Designing a minibinder against CheD

A histidine on a loop of CheD, the probable chemoreceptor glutamine deamidase of the Rhizobium/Agrobacterium group, sits in a cradle of binder side chains. The 66-residue minibinder examined here gathers a loop and two strands around it, while its helix lies against a nearby target helix.

Target sequence: MSFEWNIGVASKTARPAHRIMVAQGEHVITDDRNVVLSTVLGSCVAACIRDPAIGLGGMNHFVLPGPINRTMDRYEAARYGCWLMDALVSDLIKYGANPRRLEARIFGGASPAGNNFYNVGARNFDYARLFLASRNITVIEESMGGPRGCKLEYWPASGRADCVALPDRIRHANIEDAAIAGLRVAASRA

Starting binder: MRFELDGYTIYIEEAWQVSENGNPIAEVMAAEEDENDIVLSSKEVYLAFKSEEDLFRRVRLFVAIL

A model of the two together, with the target as the first chain:
């Protein structure tokens, strides 16, 4: 693993060897240069925060609660978002980061057409931006999504972040026909 | 969202598009991960769904054919 043979890898897909997925409501921190944190963002937001002097950083993936059933308590949503952002920052400090050196990148907050996620994308992004400002954490990159989401990869030890737009068109699967319903398709018609 | 099912770690994110019928679409990833949460292999599918219950039913079907 450890030796870098010729990056002749240019002829094949070069993927990080140590990818860790960060799910909604979670965060991961690391100082391992071989680790990349990965997530998919629609209306959700990821904050990527690091202390560049020690190469320790992390990424979260959050969305403010909502739409809540019939009503959303704005204070409850803000408190939840604050808790998630504080959890990442607090973990970094606990493991040695200097809060005065933290820098951040923010991604996500896309406004996809045709569903409830329109209502939350910009709100989530603005919330993350305001939280970081309130903690005097410099935001060195902002990328609020447009109509499409992105796949985000973040290397906390180096600070590199790549956000690649997701495809224009989705071909969703008819999983019933492809899986269990294969029996029905064979029995009834093709 | 993340949970375990039949030896896979399942990741679900709502996609940026809706189906032709206006239903939301989920991106579902089933991953085999080691004890350090490193992804060893994965399979992905897009599933249109009408409710959370319907989504989980479809996820179970997806995993069943892996």

All structures and effects described here are computed predictions, plausible but unconfirmed by experiment.

That histidine is the target's H172, and the binder's S19, E20, I25, Y46 and A48 surround it. Elsewhere, the binder's second and third strands cover target M21, V40 and H61, and the loop between them reaches target P112 and I170. Each trial makes changes to the baseline, the best binder so far, and is judged against it.

Trial 1 combines E20->V and I25->R. The predicted effect: strongly affinity-reducing. In the baseline, binder E20 hydrogen-bonds to target H172, and I25, on the third strand, rests against target I170 and H172. The variant cannot be placed reliably on the target. Valine cannot make that hydrogen bond and arginine puts a charge where a hydrophobic side chain sat, so either could be responsible.

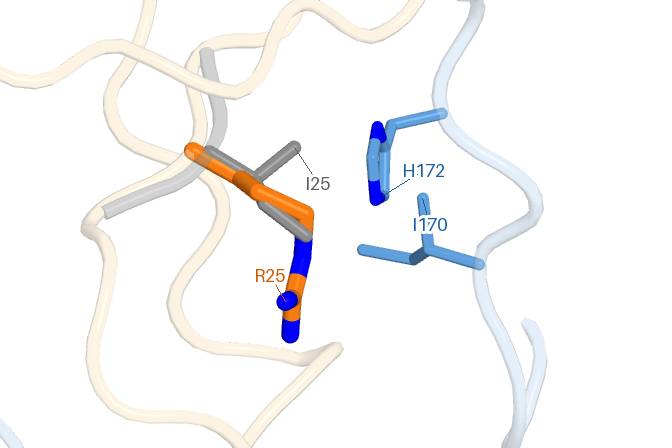
I25->R overlaid on the baseline pose near target I170 and H172, with the old side chain gray, the new one orange and target residues blue. The close-ups each come from a single predicted structure, whose polar contacts are dashed; the description keeps to bonds found in a majority of the models.

Trial 2 makes N36->W and V45->I. One would expect this variant to bind about as tightly as the baseline. Binder loop position 36 only grazes target I20 with either side chain. On the fourth strand, isoleucine settles against target A173, which valine hardly reached. Binder W16 also trades some contacts for others, with no evident net benefit.

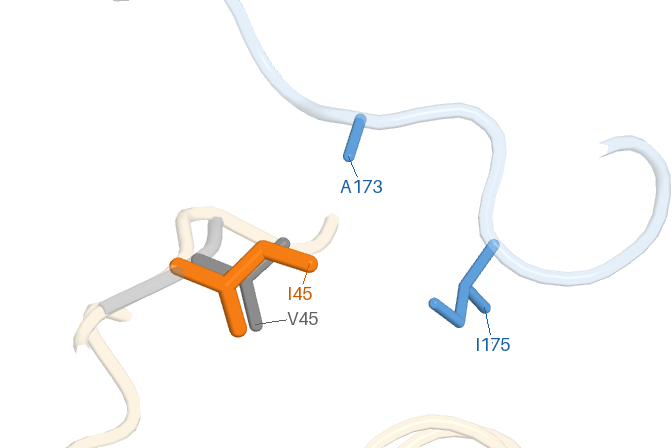
V45->I beside target A173 and I175.

Let's talk about E14->Y, trial 3. It makes little difference to predicted binding. The glutamate, on the binder's second strand, only brushes target N115 and F117, and tyrosine finds no lasting partner. This position appears to contribute little.

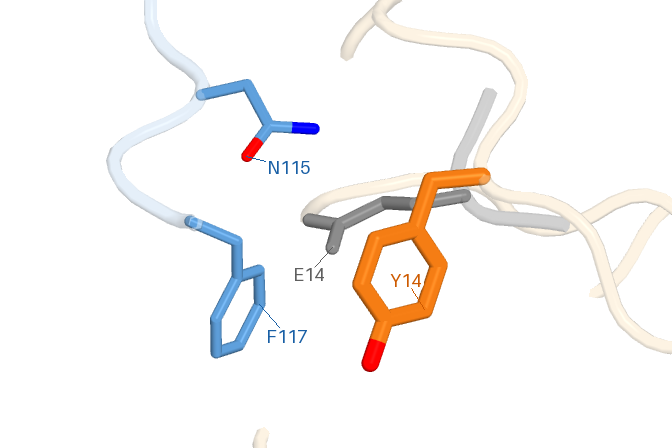
E14->Y with target N115 and F117.

Bottom line on trial 4, V39->Y: poorer predicted binding. Binder V39, in a loop, packs against target R19 and shares a backbone hydrogen bond with it. The variant has no dependable bound structure, but a bulky ring may keep the two backbones from pairing.

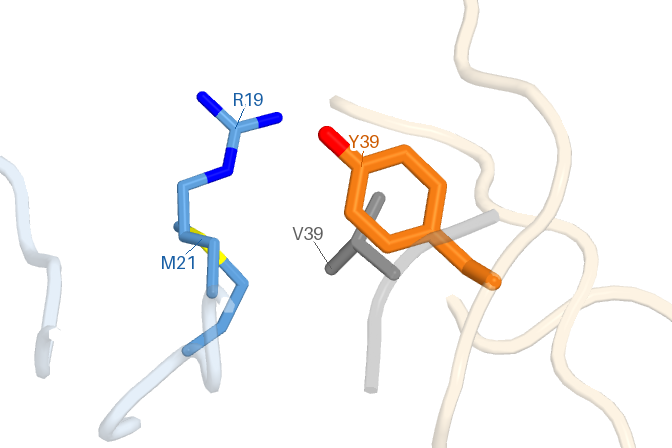
V39->Y overlaid on the baseline pose, with target R19 and M21.

Trial 5 pairs E13->I with Y46->Q. The computed verdict: strongly affinity-reducing. Binder E13, on the second strand, lies against target H61. Binder Y46, on the fourth, covers target I170 and H172 while its backbone bonds to that of target A173. The variant's position is uncertain, and the damage could come from either site or both.

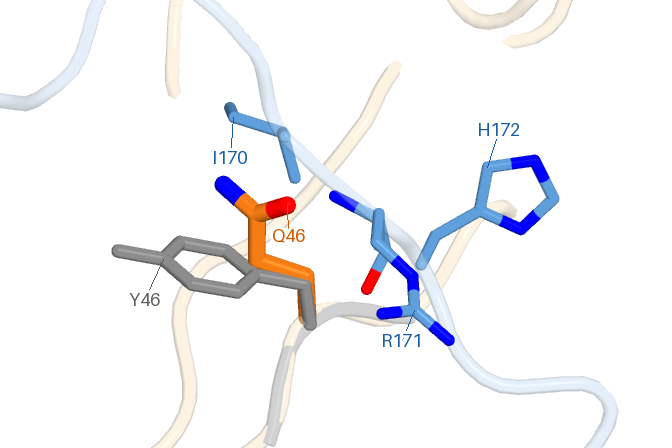
Y46->Q overlaid on the baseline pose, with target I170, R171 and H172.

Trial 6 makes A15->R and R57->A. One would expect weaker binding than the baseline's. Binder A15, in a loop, just skims target I170, while R57, on the binder's helix, forms a salt bridge with target E176. No trustworthy complex emerges. Crowding at position 15 and loss of the bridge are both possible causes.

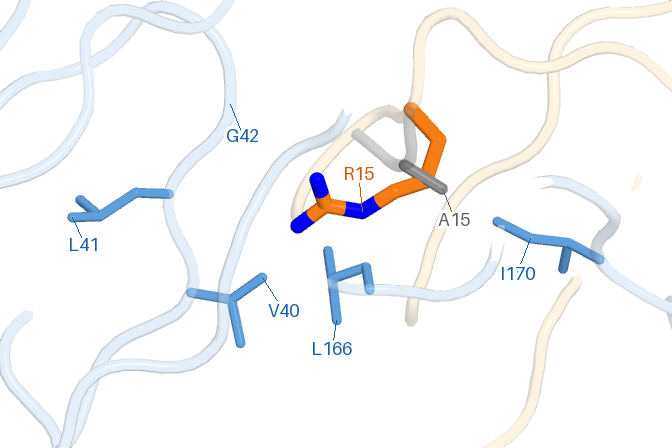
A15->R among target V40, L41, G42, L166 and I170.

Let's turn to E13->N with N36->I, trial 7. The pair is predicted to hurt binding badly, and leaves no clear binding arrangement. Binder position 36 hardly meets target I20 and has already accepted tryptophan, so suspicion falls on the shorter, uncharged side chain at position 13, facing target H61.

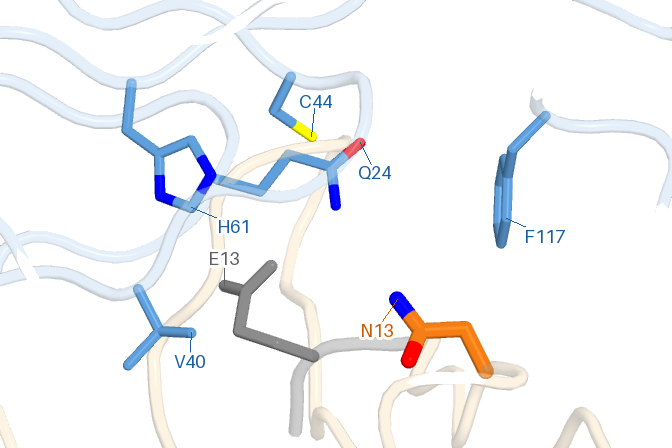
E13->N overlaid on the baseline pose, near target Q24, V40 and H61.

Bottom line on trial 8, A15->N and L47->I: much poorer predicted binding. Binder L47, on the fourth strand, leans on target I175, and A15 lies at the edge of target I170. A polar group may be unwelcome at position 15, or isoleucine's branching may fit poorly at 47. Without a reliable structure, the question stays open.

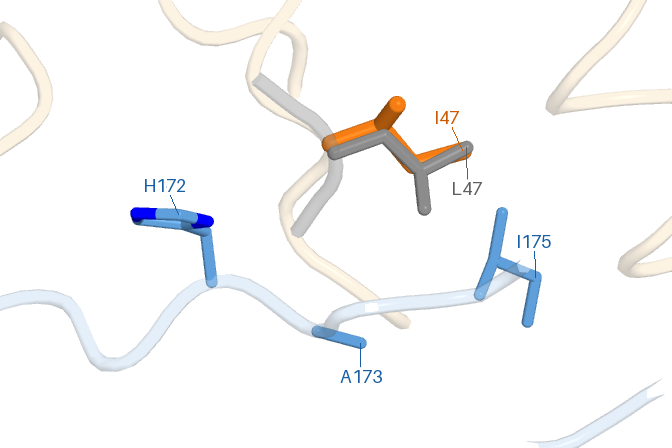
L47->I overlaid on the baseline pose, with target H172, A173 and I175.

Trial 9 brings E14->M and W16->Y. The prediction: roughly affinity-neutral. Methionine at binder position 14 makes no consistent contact. Binder W16 spreads across target P112, R148, L166, P167 and I170, whereas tyrosine sits against target G42. New contacts elsewhere, including a salt bridge from binder E27 to target K151, may offset the smaller footprint.

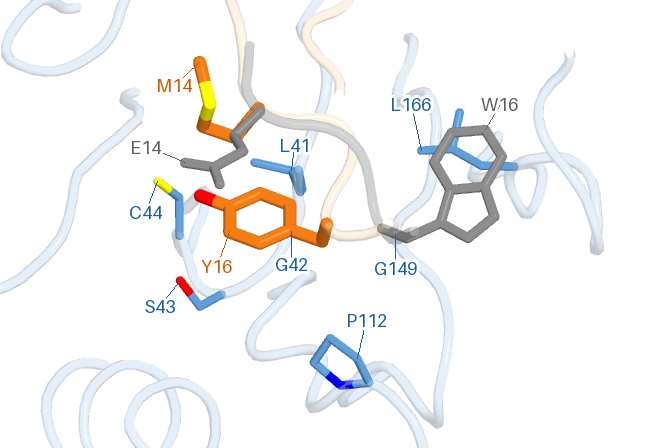
W16->Y and E14->M, with target residues including G42, P112 and L166.

Trial 10 is Y46->S alone. One would expect it to bind more weakly than the baseline. Serine could in principle keep the backbone bond to target A173, but it cannot replace a ring lying across target I170 and H172. Although the variant's placement is unresolved, this suggests that the side chain itself matters.

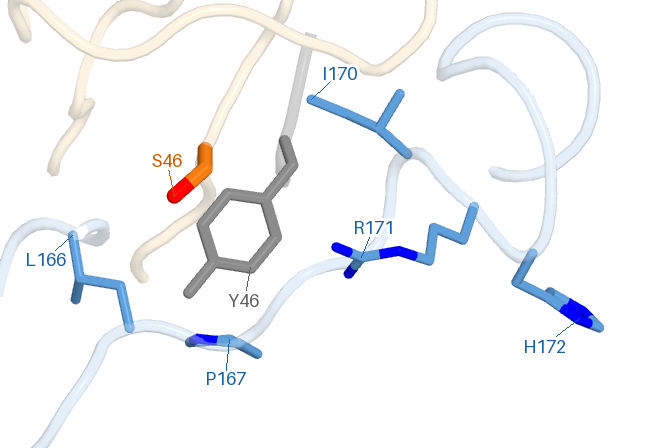
Y46->S near target I170, R171 and H172.

Let's talk about E27->W, trial 11. It is predicted to help binding greatly. Both side chains reach from the binder's third strand to target V40, but a broad, largely nonpolar ring probably suits that valine much better than a carboxylate does. Binder E13 now touches target V40 too, and binder W16 exchanges packing with target R148, L166 and P167 for G42 and S43. This variant becomes the baseline.

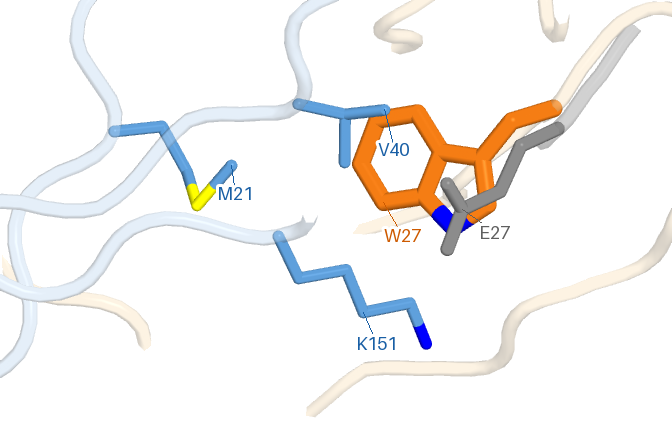
E27->W with target M21, V40 and K151.

Bottom line on trial 12, E13->L and D37->E: poorer predicted binding. Leucine meets target V40 and H61 just as glutamate did, and binder loop position 37 stays on the fringe of target R19 and I20. The contacts do not explain the drop, though glutamate's polar tip may be missed beside the histidine.

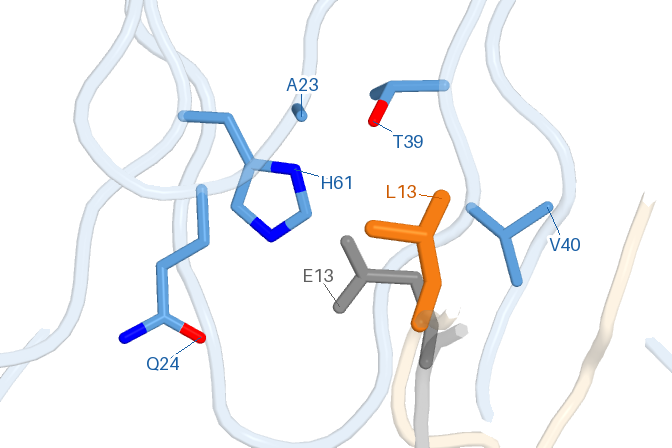
E13->L near target Q24, V40 and H61.

Trial 13 combines E32->R and L47->V. The modelled effect: essentially affinity-neutral. Binder position 32, on the third strand, has no stable contact in either form. Valine still reaches target I175, so a smaller hydrophobic side chain seems adequate at position 47.

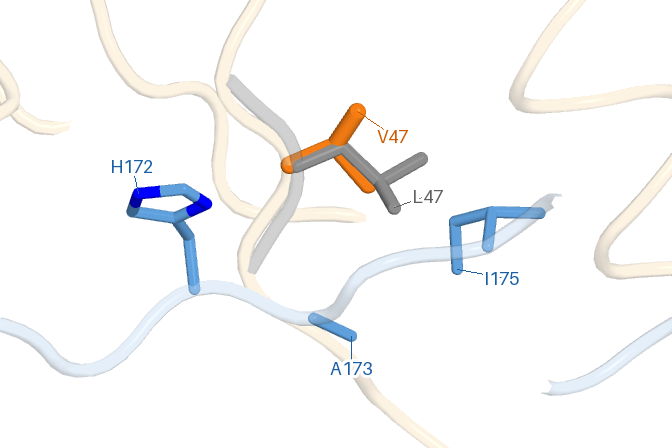
L47->V beside target H172, A173 and I175.

Trial 14 makes A15->L and V18->F in the same binder loop. One would expect tighter binding than the baseline's. Leucine packs against target L166, which alanine scarcely reached, while phenylalanine brushes target P112 where valine had no regular partner. Binder E13 now hydrogen-bonds to target H61, and binder W16 to target S43. Binder Q17 gains packing with target R148 but loses its bond to the backbone of target I170.

Leucine's hydrophobic contact looks like the more direct contribution, but neither change is tested alone. Both are carried into the new baseline.

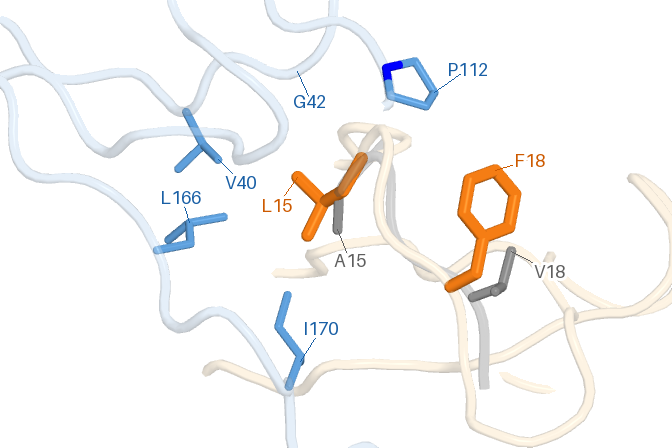
A15->L and V18->F, with target residues including P112, L166 and I170.

Let's consider D37->K with L61->D, trial 15. Predicted binding hardly moves. Binder position 37 remains peripheral. On the binder's helix, aspartate gives up leucine's packing against target I175 and E176, and R57 loses its bridge to target E176. A new salt bridge between binder E20 and target R169 may compensate, or those helix contacts may be worth little.

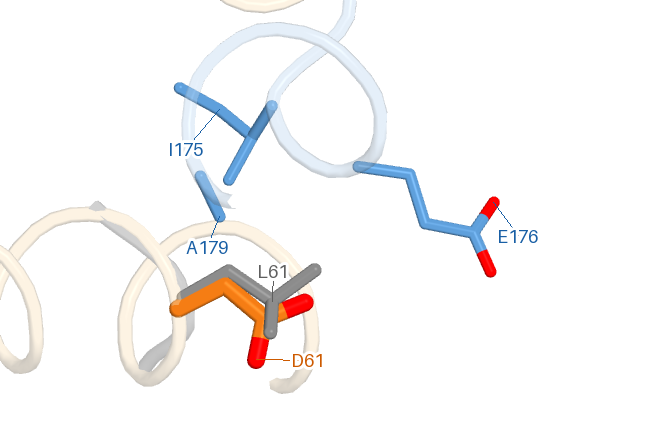
L61->D with target I175, E176 and A179.

Bottom line on trial 16, D37->N: predicted binding is about the same. Asparagine, like aspartate, only skirts target R19 and I20. Despite the nearby arginine, the binder does not seem to need a negative charge here.

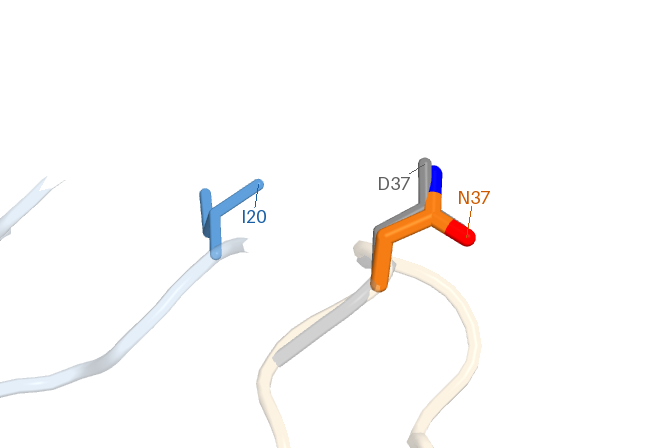
D37->N beside target I20.

Trial 17 pairs Y11->Q with E13->D, both on the second strand. The computed verdict: strongly affinity-reducing. Glutamine keeps tyrosine's contacts with target M21 and A23, though it has no ring to offer them. Binder E13 packs against target V40 and L41 and hydrogen-bonds to H61, whereas aspartate, one carbon shorter, only grazes target T39, V40 and H61. Lost reach is a plausible cause, but position 11 may share the blame.

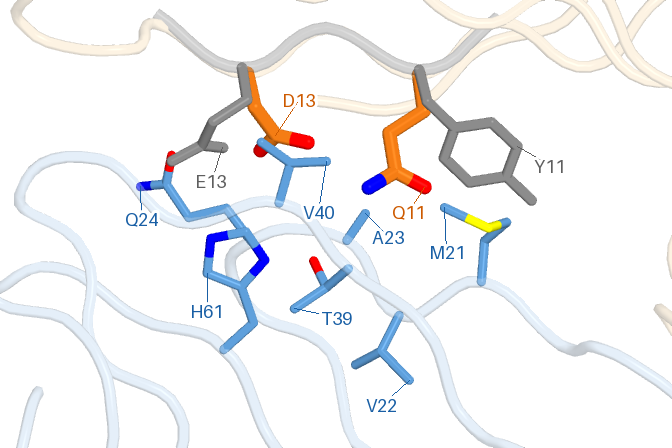
E13->D and Y11->Q near target M21, A23, V40 and H61.

Trial 18 is M29->I, on the third strand. One would expect this variant to bind more weakly than the baseline. Both side chains touch target M21, so the contacts offer no clear explanation. Perhaps flexible methionine moulds to that surface better than branched isoleucine.

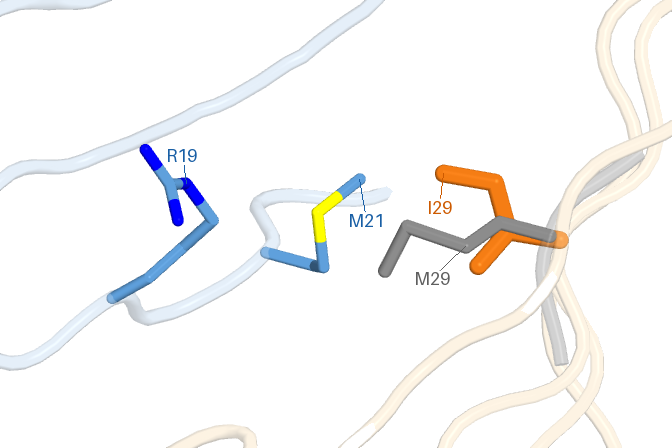
M29->I with target R19 and M21.

The best design overall is the one from trial 14, carrying E27->W, A15->L and V18->F. It is predicted to bind far better than the starting binder, and its interface is modelled with confidence.

Final binder: MRFELDGYTIYIEELWQFSENGNPIAWVMAAEEDENDIVLSSKEVYLAFKSEEDLFRRVRLFVAIL

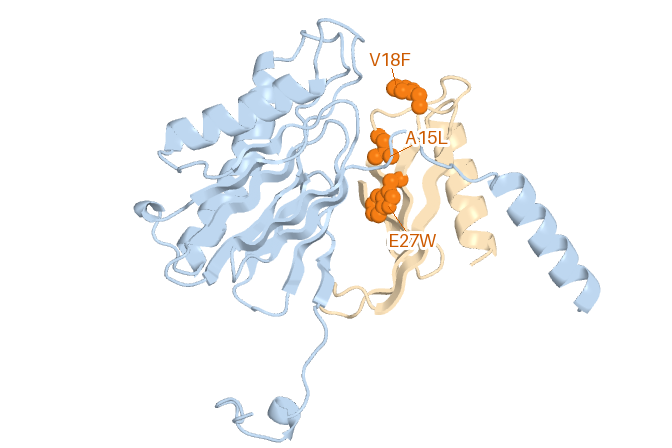
The final complex, with the target pale blue, the binder pale orange and the changed side chains L15, F18 and W27 as orange spheres.

So what does CheD want from a binder? Most clearly, the predictions favor tryptophan over glutamate at binder position 27, against target V40. They also favor leucine at 15, against target L166, together with phenylalanine at 18. At position 13 they favor glutamate, which is long enough to lie along target V40 and L41 and can hydrogen-bond to target H61. Every replacement there fares worse, although each comes with a second change.

Single changes argue for keeping the binder's aromatic Y46 over target I170 and H172, compact V39 beside target R19, and flexible M29 against target M21. Paired changes give more tentative support to binder E20 and I25 around target H172, and to binder Y11 against target M21 and A23. Binder positions 14, 32 and 37 appear to matter little, and 16 and 61 show some latitude despite their contacts.

The predictions advise against adding bulk at position 39, removing the ring at 46, introducing a branch at 29 and, less certainly, putting polar or charged side chains at 15 and 25. Overall, they favor a binder that covers the target's exposed hydrophobic residues while preserving its backbone pairing and its hydrogen bonds to the target's H61 and H172.